The target is adenylyl-sulfate reductase, an enzyme of sulfur metabolism. The site spans several helices, a short stretch of strand and nearby loops, mixing charged side chains with hydrophobic patches.

Target sequence: MDLEQTAIKRIQYAAEISETYYNAPLIVTYSGGKDSEVNLELTKRAGIDFEVQHNHTTADAPETVRHVRETFHRLELEGIQCTLNLPRYKWQPASIWGLIPSFGPPTRIFRWCCKIFKESGGKNRCVTTGVRWDESTGRKANRGALEAGRDNLFFDDNDESRKDFEACPIKGTTTINPIIEWKNSDVWSFARSEHLCMNPLYECGFSRVGCVGCPMAQKHRYDEFRRYPKYELNYRLAFGRMIKRRKAAGKPTQWKTADEVFDWWMEDKNLDGQIEFEGVK

Starting minibinder, 91 residues: MKKKYTDEELKEFFQKEGFPLLFEIFEDKKDIEFFADQKTMLDLYKNDDAEDIEFIVMEIVDYLRRGVKEFLSKEYQEKLTDFYYKYFEKR

The two are predicted to dock like this:
Amino acid sequence: MDLEQTAIKRIQYAAEISETYYNAPLIVTYSGGKDSEVNLELTKRAGIDFEVQHNHTTADAPETVRHVRETFHRLELEGIQCTLNLPRYKWQPASIWGLIPSFGPPTRIFRWCCKIFKESGGKNRCVTTGVRWDESTGRKANRGALEAGRDNLFFDDNDESRKDFEACPIKGTTTINPIIEWKNSDVWSFARSEHLCMNPLYECGFSRVGCVGCPMAQKHRYDEFRRYPKYELNYRLAFGRMIKRRKAAGKPTQWKTADEVFDWWMEDKNLDGQIEFEGVK
Amino acid sequence: MKKKYTDEELKEFFQKEGFPLLFEIFEDKKDIEFFADQKTMLDLYKNDDAEDIEFIVMEIVDYLRRGVKEFLSKEYQEKLTDFYYKYFEKR
Repeated sequence: MDLEQTAIKRIQYAAEISETYYNAPLIVTYSGGKDSEVNLELTKRAGIDFEVQHNHTTADAPETVRHVRETFHRLELEGIQCTLNLPRYKWQPASIWGLIPSFGPPTRIFRWCCKIFKESGGKNRCVTTGVRWDESTGRKANRGALEAGRDNLFFDDNDESRKDFEACPIKGTTTINPIIEWKNSDVWSFARSEHLCMNPLYECGFSRVGCVGCPMAQKHRYDEFRRYPKYELNYRLAFGRMIKRRKAAGKPTQWKTADEVFDWWMEDKNLDGQIEFEGVK
Repeated sequence: MKKKYTDEELKEFFQKEGFPLLFEIFEDKKDIEFFADQKTMLDLYKNDDAEDIEFIVMEIVDYLRRGVKEFLSKEYQEKLTDFYYKYFEKR
């Protein structure tokens, strides 16, 4: 069975799960990256009821933000419901920069931004993602075609595994990964042959798209802030508010100025200072 | 695809209709820390080129109308929706 037909059948199964257990349309998670673009197209081909959700990280590049907005506008003209999910923290809307005074700088070791922003969508729903094994060794070890969210359980796409999945007594969030076995080359081959409108950053030398200045981008963070200097300024301002709030509360910090925080943050060394912030574990 | 409006015309649209609406909402909602922070961020862009202004104005409009509308009056929700579709008429 070819990759496209396998993915479509997984999406159709996901739609059955969504109707049977959740009494709601399937949610397609859409990041504006290549994998989510392919997943969206395959979902259209599956001929099922669905809605689309974008989890707003607040720090995506301007080109990605525009690409998502324009895609959502087109989908809505087609009658497809599109939701932009902006997470809440302590019942307030949240942004990365607004939460820095509470959580400290987001780092490779303490990635509070992922927990807050990426885990806030699709609760108690059936969702699909563009997750693929080819993205990393960790993905292959920890992800499957079918996932039950509460216990980090995952299953292969075969009759026995489906029986085990359906017998699972806890179905909080159910995740289906229709293109789980696709290679990078499969994704691009499909996108080109089907003339998909892809995120323009891929034509600007980006192999992947994500938050501007994300610590996981390491060496590329300097070039990103050079390209998007207002994002650097936003981080520096948030670090300044962090320092001011800690001083007003009489709490110690290893940094005296926003510039010291930013330099420490970009060097990606000596991350021990984060244990003094709310929510760091 | 060709823009219906020039960069200067779009910048004028944002300056005359976008910024006043957003600053009004942020002033009205300043007791919520998120909106106070967004007001500060929006102010950073007010004198920029049309592309940067388009980015920030439409990002904020879109997540106000889609992502946090329960914190907004029906009047603000309608004004944001009207502005959003007017933008696409000009784009």

All structures and binding effects here are computed, and would take experiments to confirm. Each variant is built on the best design so far, which I call the baseline. Mutations are always in the binder, and the residues they touch are the target's.

The first variant pairs L44I in helix 2 with E70L in helix 3. L44 rests against the target's L233 and L237, while the binder's E70 forms a salt bridge with R88. Modelled in complex, this variant seems a weaker binder. I44 shifts to K230 and L233, L70 only grazes R88, and the binder's G67 loses its backbone hydrogen bond to R88. The looser hold on that arginine may outweigh new salt bridges elsewhere, though neither mutation is tested alone.

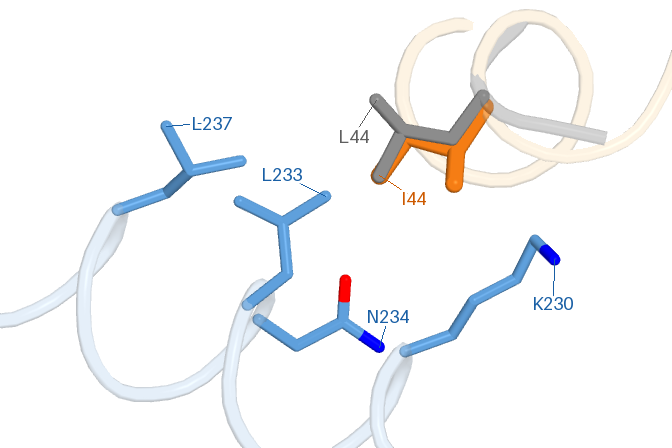
L44I, with the old side chain in gray, the new one in orange and the target's K230, L233, N234 and L237 in blue. Dashes in these pictures mark polar contacts in a single prediction; the text goes by what most predictions agree on, which may be fewer bonds.

Next come F34K, I56V and D62F. In helix 2, F34 lies against L86, P93, A94 and S95. In helix 3, I56 has no steady partner and D62 touches R69. Predicted binding worsens sharply, and the binder can no longer be placed reliably. Putting a charge on a largely nonpolar patch is one plausible cause.

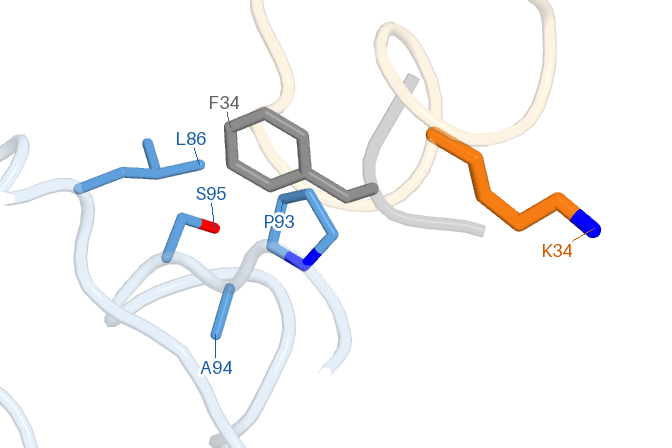
F34K beside the target's L86, P93, A94 and S95.

M58S changes a helix 3 methionine that leans on R69. The prediction flags it as probably much looser than the baseline, with no dependable bound arrangement. Serine is presumably too short and polar to cover the arginine's hydrocarbon stem.

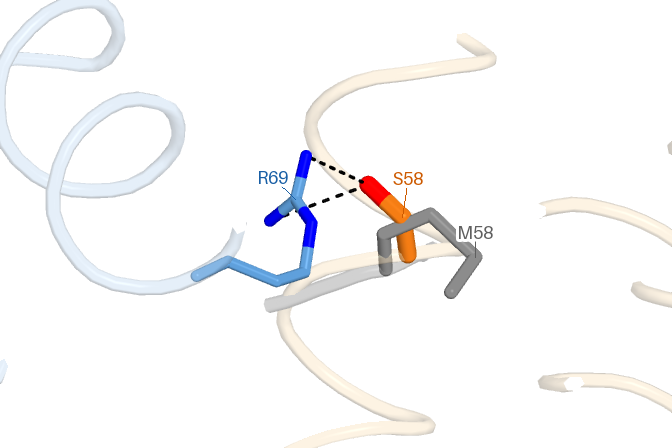
M58S beside the target's R69.

Another variant combines Q38M, F55D and M58S. Q38 in helix 2 brushes S95, F55 in helix 3 nestles against P62, V65 and Y231, and M58 meets R69. As modelled, it seems a far weaker binder, and no trustworthy complex emerges. M58S alone could account for that, although aspartate is also an unlikely fit for F55's hydrophobic surroundings.

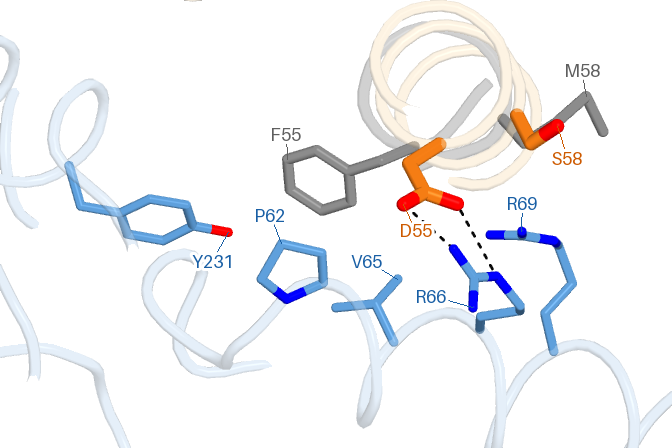
F55D and M58S with the target's P62, V65, R66, R69 and Y231.

E33Y replaces the helix 2 glutamate that pairs with R245. Here the computed consequence is worse binding. Y33 just reaches Q92, and the binder's V68 comes off L86. The likely cost is the salt bridge, which a neutral ring cannot replace.

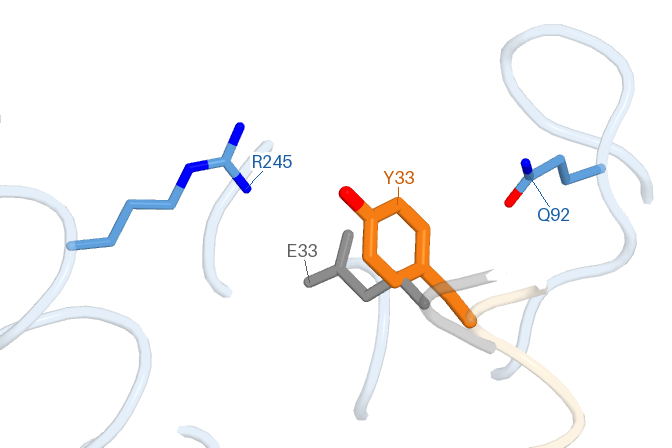
E33Y with the target's Q92 and R245.

Now take K29Q and R91K. K29 in helix 1 makes no lasting contact, and the terminal R91 pairs with the target's E70. This one is flagged as probably tighter in the prediction, so both mutations enter the baseline. Q29 still has no steady partner and K91 keeps the salt bridge, while the binder's Y63 and V68 lose contact with L84 and L86, respectively. These contacts don't explain the gain.

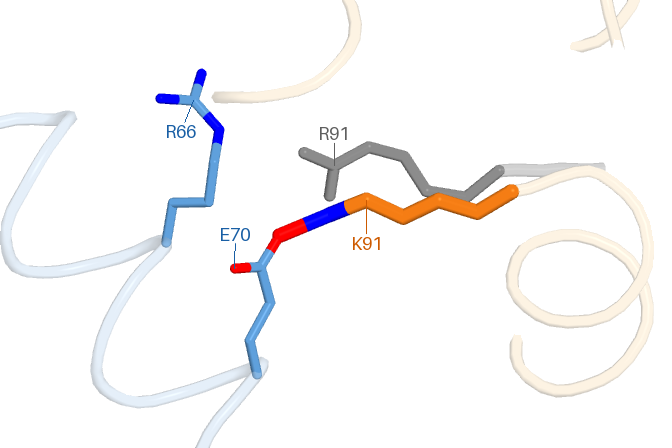
R91K with the target's R66 and E70.

Y45Q, E54A and F88A span helices 2, 3 and 4. Y45 lies along K230, E54 pairs with the target's R66, and F88 sits against H73. The modelled variant looks much weaker, with no reliable placement on the target. Stripping aromatic surface and a charge pair together probably removes too much, but the individual costs are unknown.

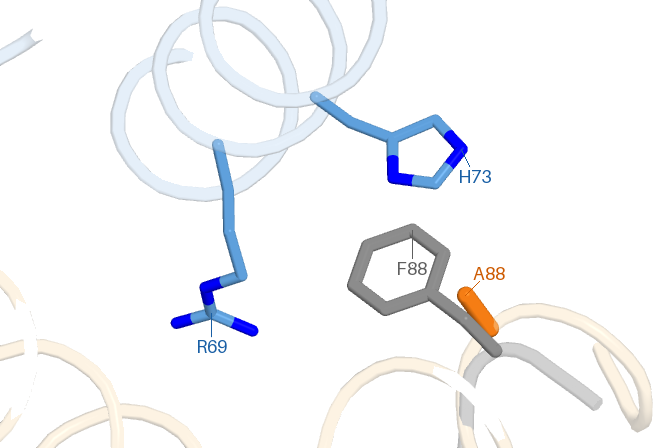
F88A with the target's R69 and H73.

Y45H and E54D revisit the tyrosine on K230 and the glutamate paired with the target's R66. Binding is predicted to worsen greatly. H45 still touches K230, but D54 pairs with R69 instead. Aspartate is one carbon shorter, so reach may matter as well as charge, though the smaller histidine ring could also contribute.

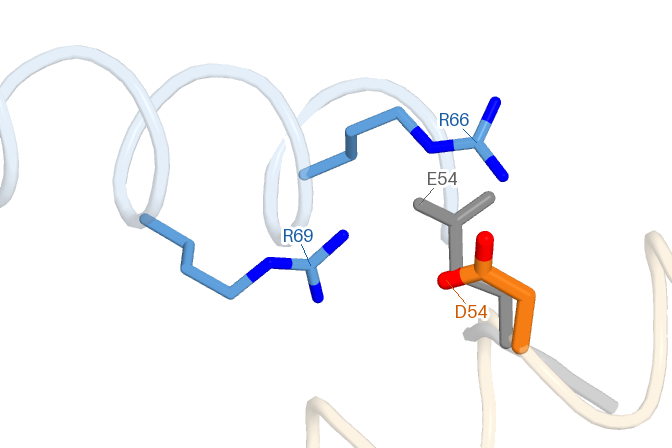
E54D with the target's R66 and R69.

D37Y changes a helix 2 aspartate that only skims S95 and G98. The calculation marks it as probably tighter than the baseline, and it is carried forward. Y37 settles against W97 and R241. Elsewhere, the binder's D62 gains a salt bridge to R69, its Y63 reaches T58, and its R66 hydrogen-bonds to the backbone of C82. The ring likely fills unused space, and both tryptophan and arginine offer flat faces that suit an aromatic neighbour.

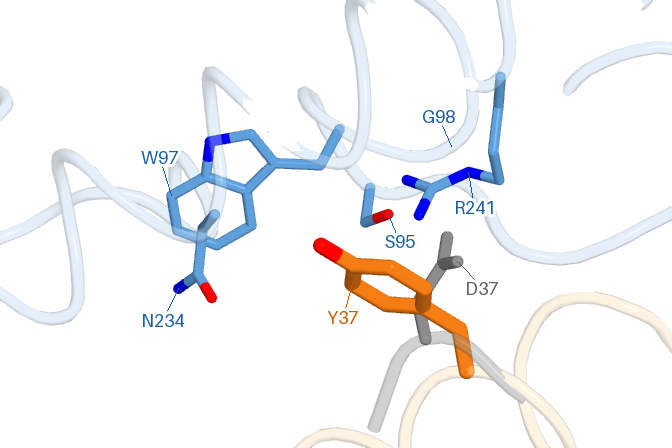
D37Y among the target's S95, W97, G98, N234 and R241.

E70W swaps out the binder glutamate paired with R88. In the modelled complex, the variant appears far weaker. W70 spreads over R88, W91, Q92 and P93, yet the salt bridge disappears, as do the binder's G67 hydrogen bond to R88 and D62 bridge to R69. Taken with the E70L variant, this suggests that hydrophobic surface is a poor substitute for an acid here.

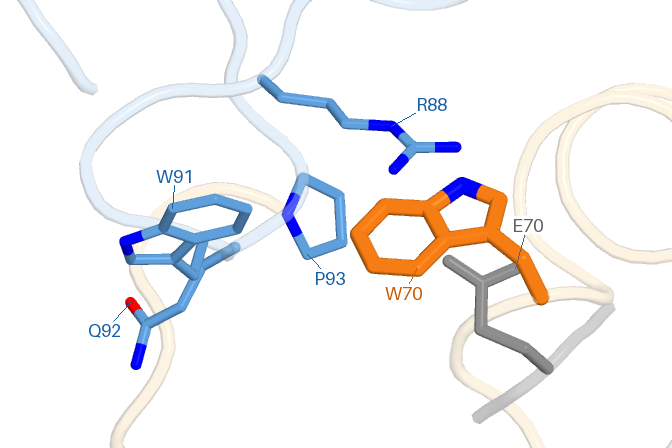
E70W with the target's R88, W91, Q92 and P93.

E54T alters only the glutamate that pairs with the target's R66. Computed binding worsens. T54 makes glancing contact with R69, and the binder's D62 loses its bridge to that residue. A long acidic side chain seems preferable, which also fits the variants carrying alanine or aspartate here.

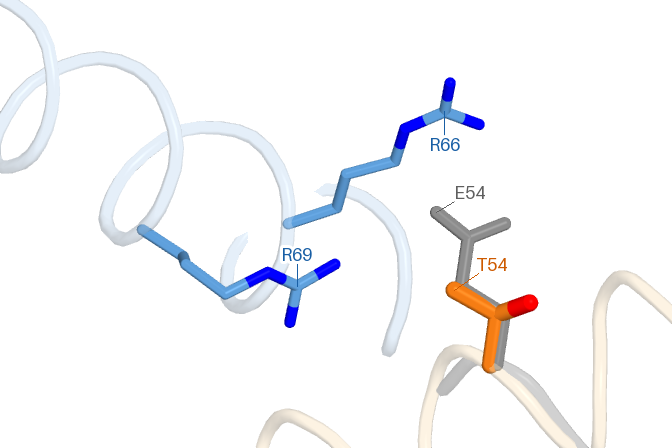
E54T with the target's R66 and R69.

L44W, F55W and V68A come together. In this baseline, L44 touches K230 and L233, F55 touches P62 and V65, and the binder's V68 in helix 3 touches P93. The prediction flags the trio as probably much looser. W44 meets L233, N234 and L237, W55 meets P62 and Y231, and A68 has no steady partner. Crowding at position 44 or lost packing at 68 could be responsible.

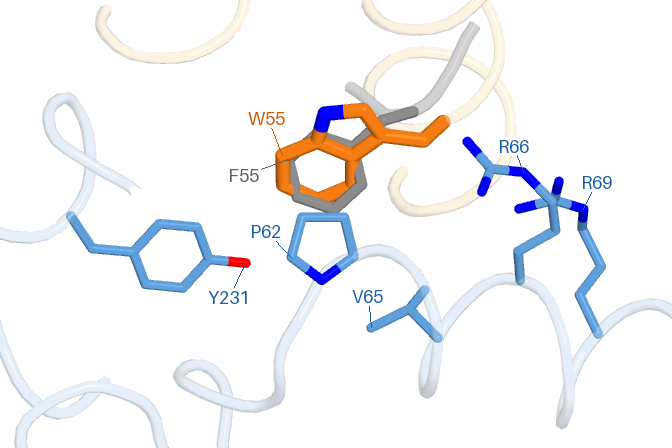
F55W with the target's P62, V65, R66, R69 and Y231.

F55W also appears with E59T and Y84E. F55 sits on P62 and V65, E59 in helix 3 hydrogen-bonds to H56 and touches V65, and Y84 in helix 4 rests on R69. Modelled with the target, this variant seems a stronger binder and becomes the baseline. W55 contacts P62, K230 and Y231 and hydrogen-bonds to Y231, while the binder's Y45 gains a hydrogen bond to the K230 backbone. T59 hardly touches the target, and E84 sits near the like-charged E76. The larger, hydrogen-bonding indole is a tempting explanation, but F55W is never isolated and is also in the previous variant.

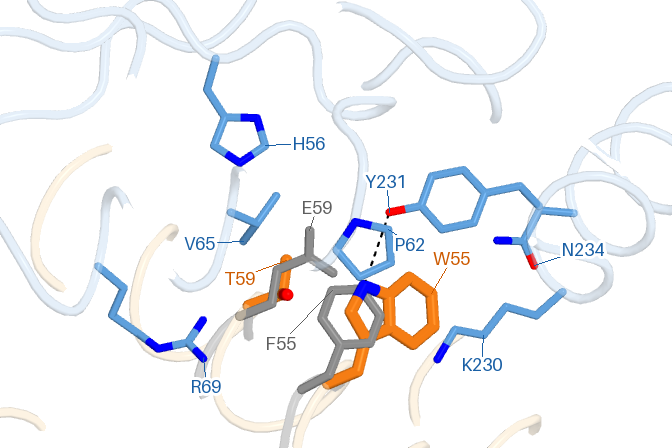
F55W and E59T with the target's H56, P62, V65, R69, K230 and Y231.

Then there are M58W, D62F and K91Y. M58 touches R69, D62 touches R69 and L84, and K91 pairs with the target's E70 while lying near its R66. Predicted binding falls steeply. W58 stays on R69, F62 contacts the target's V68, R69, F72 and L84, and Y91 has no lasting partner. Helix 2 also loses contacts with W97, G98 and L237. Added bulk may shift the binder, and the missing salt bridge may add to the cost.

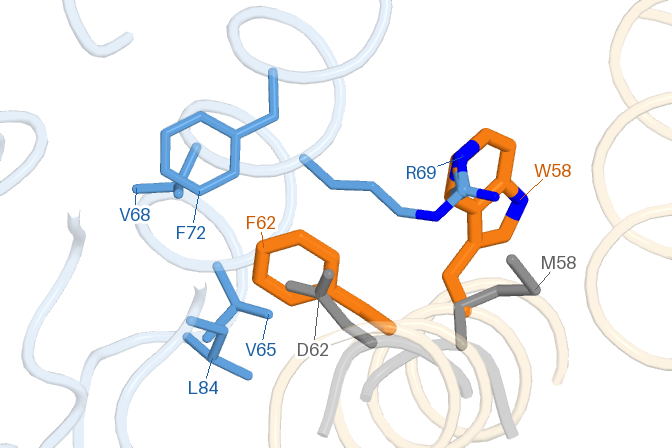
D62F and M58W with the target's V65, V68, R69, F72 and L84.

The best design overall carries K29Q, D37Y, F55W, E59T, Y84E and R91K, and is predicted to bind far better than the start.

Final sequence: MKKKYTDEELKEFFQKEGFPLLFEIFEDQKDIEFFAYQKTMLDLYKNDDAEDIEWIVMTIVDYLRRGVKEFLSKEYQEKLTDFEYKYFEKK

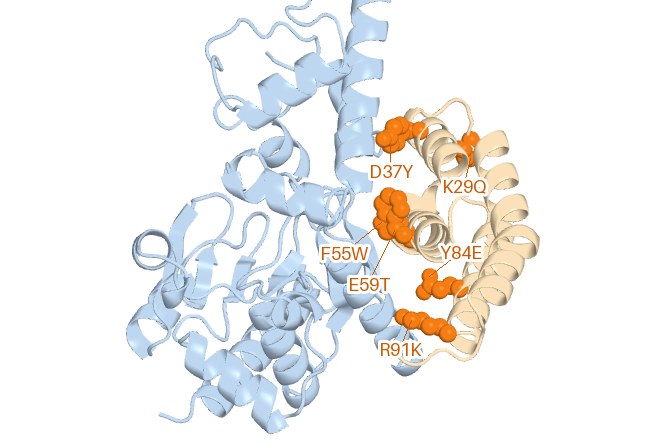
The final complex, with the target in pale blue, the binder in pale orange and side chains that differ from the start as orange spheres.

For this target, the predictions favor glutamates at binder positions 33 and 70, facing R245 and R88. They favor one at 54 too, although its bridge to the target's R66 is absent from the final model. For packing, the clearest preferences are tyrosine at 37, against W97 and R241, and methionine over serine at 58, against R69.

With less certainty, because the mutations come in groups, they favor aromatics at 34, 45, 55 and 88, moderate aliphatic side chains at 44 and 68, aspartate at 62 and a positive charge at 91. What they discourage is trading salt bridges for hydrophobic bulk, shrinking the side chains that pack against the target, and putting charges on its nonpolar patches.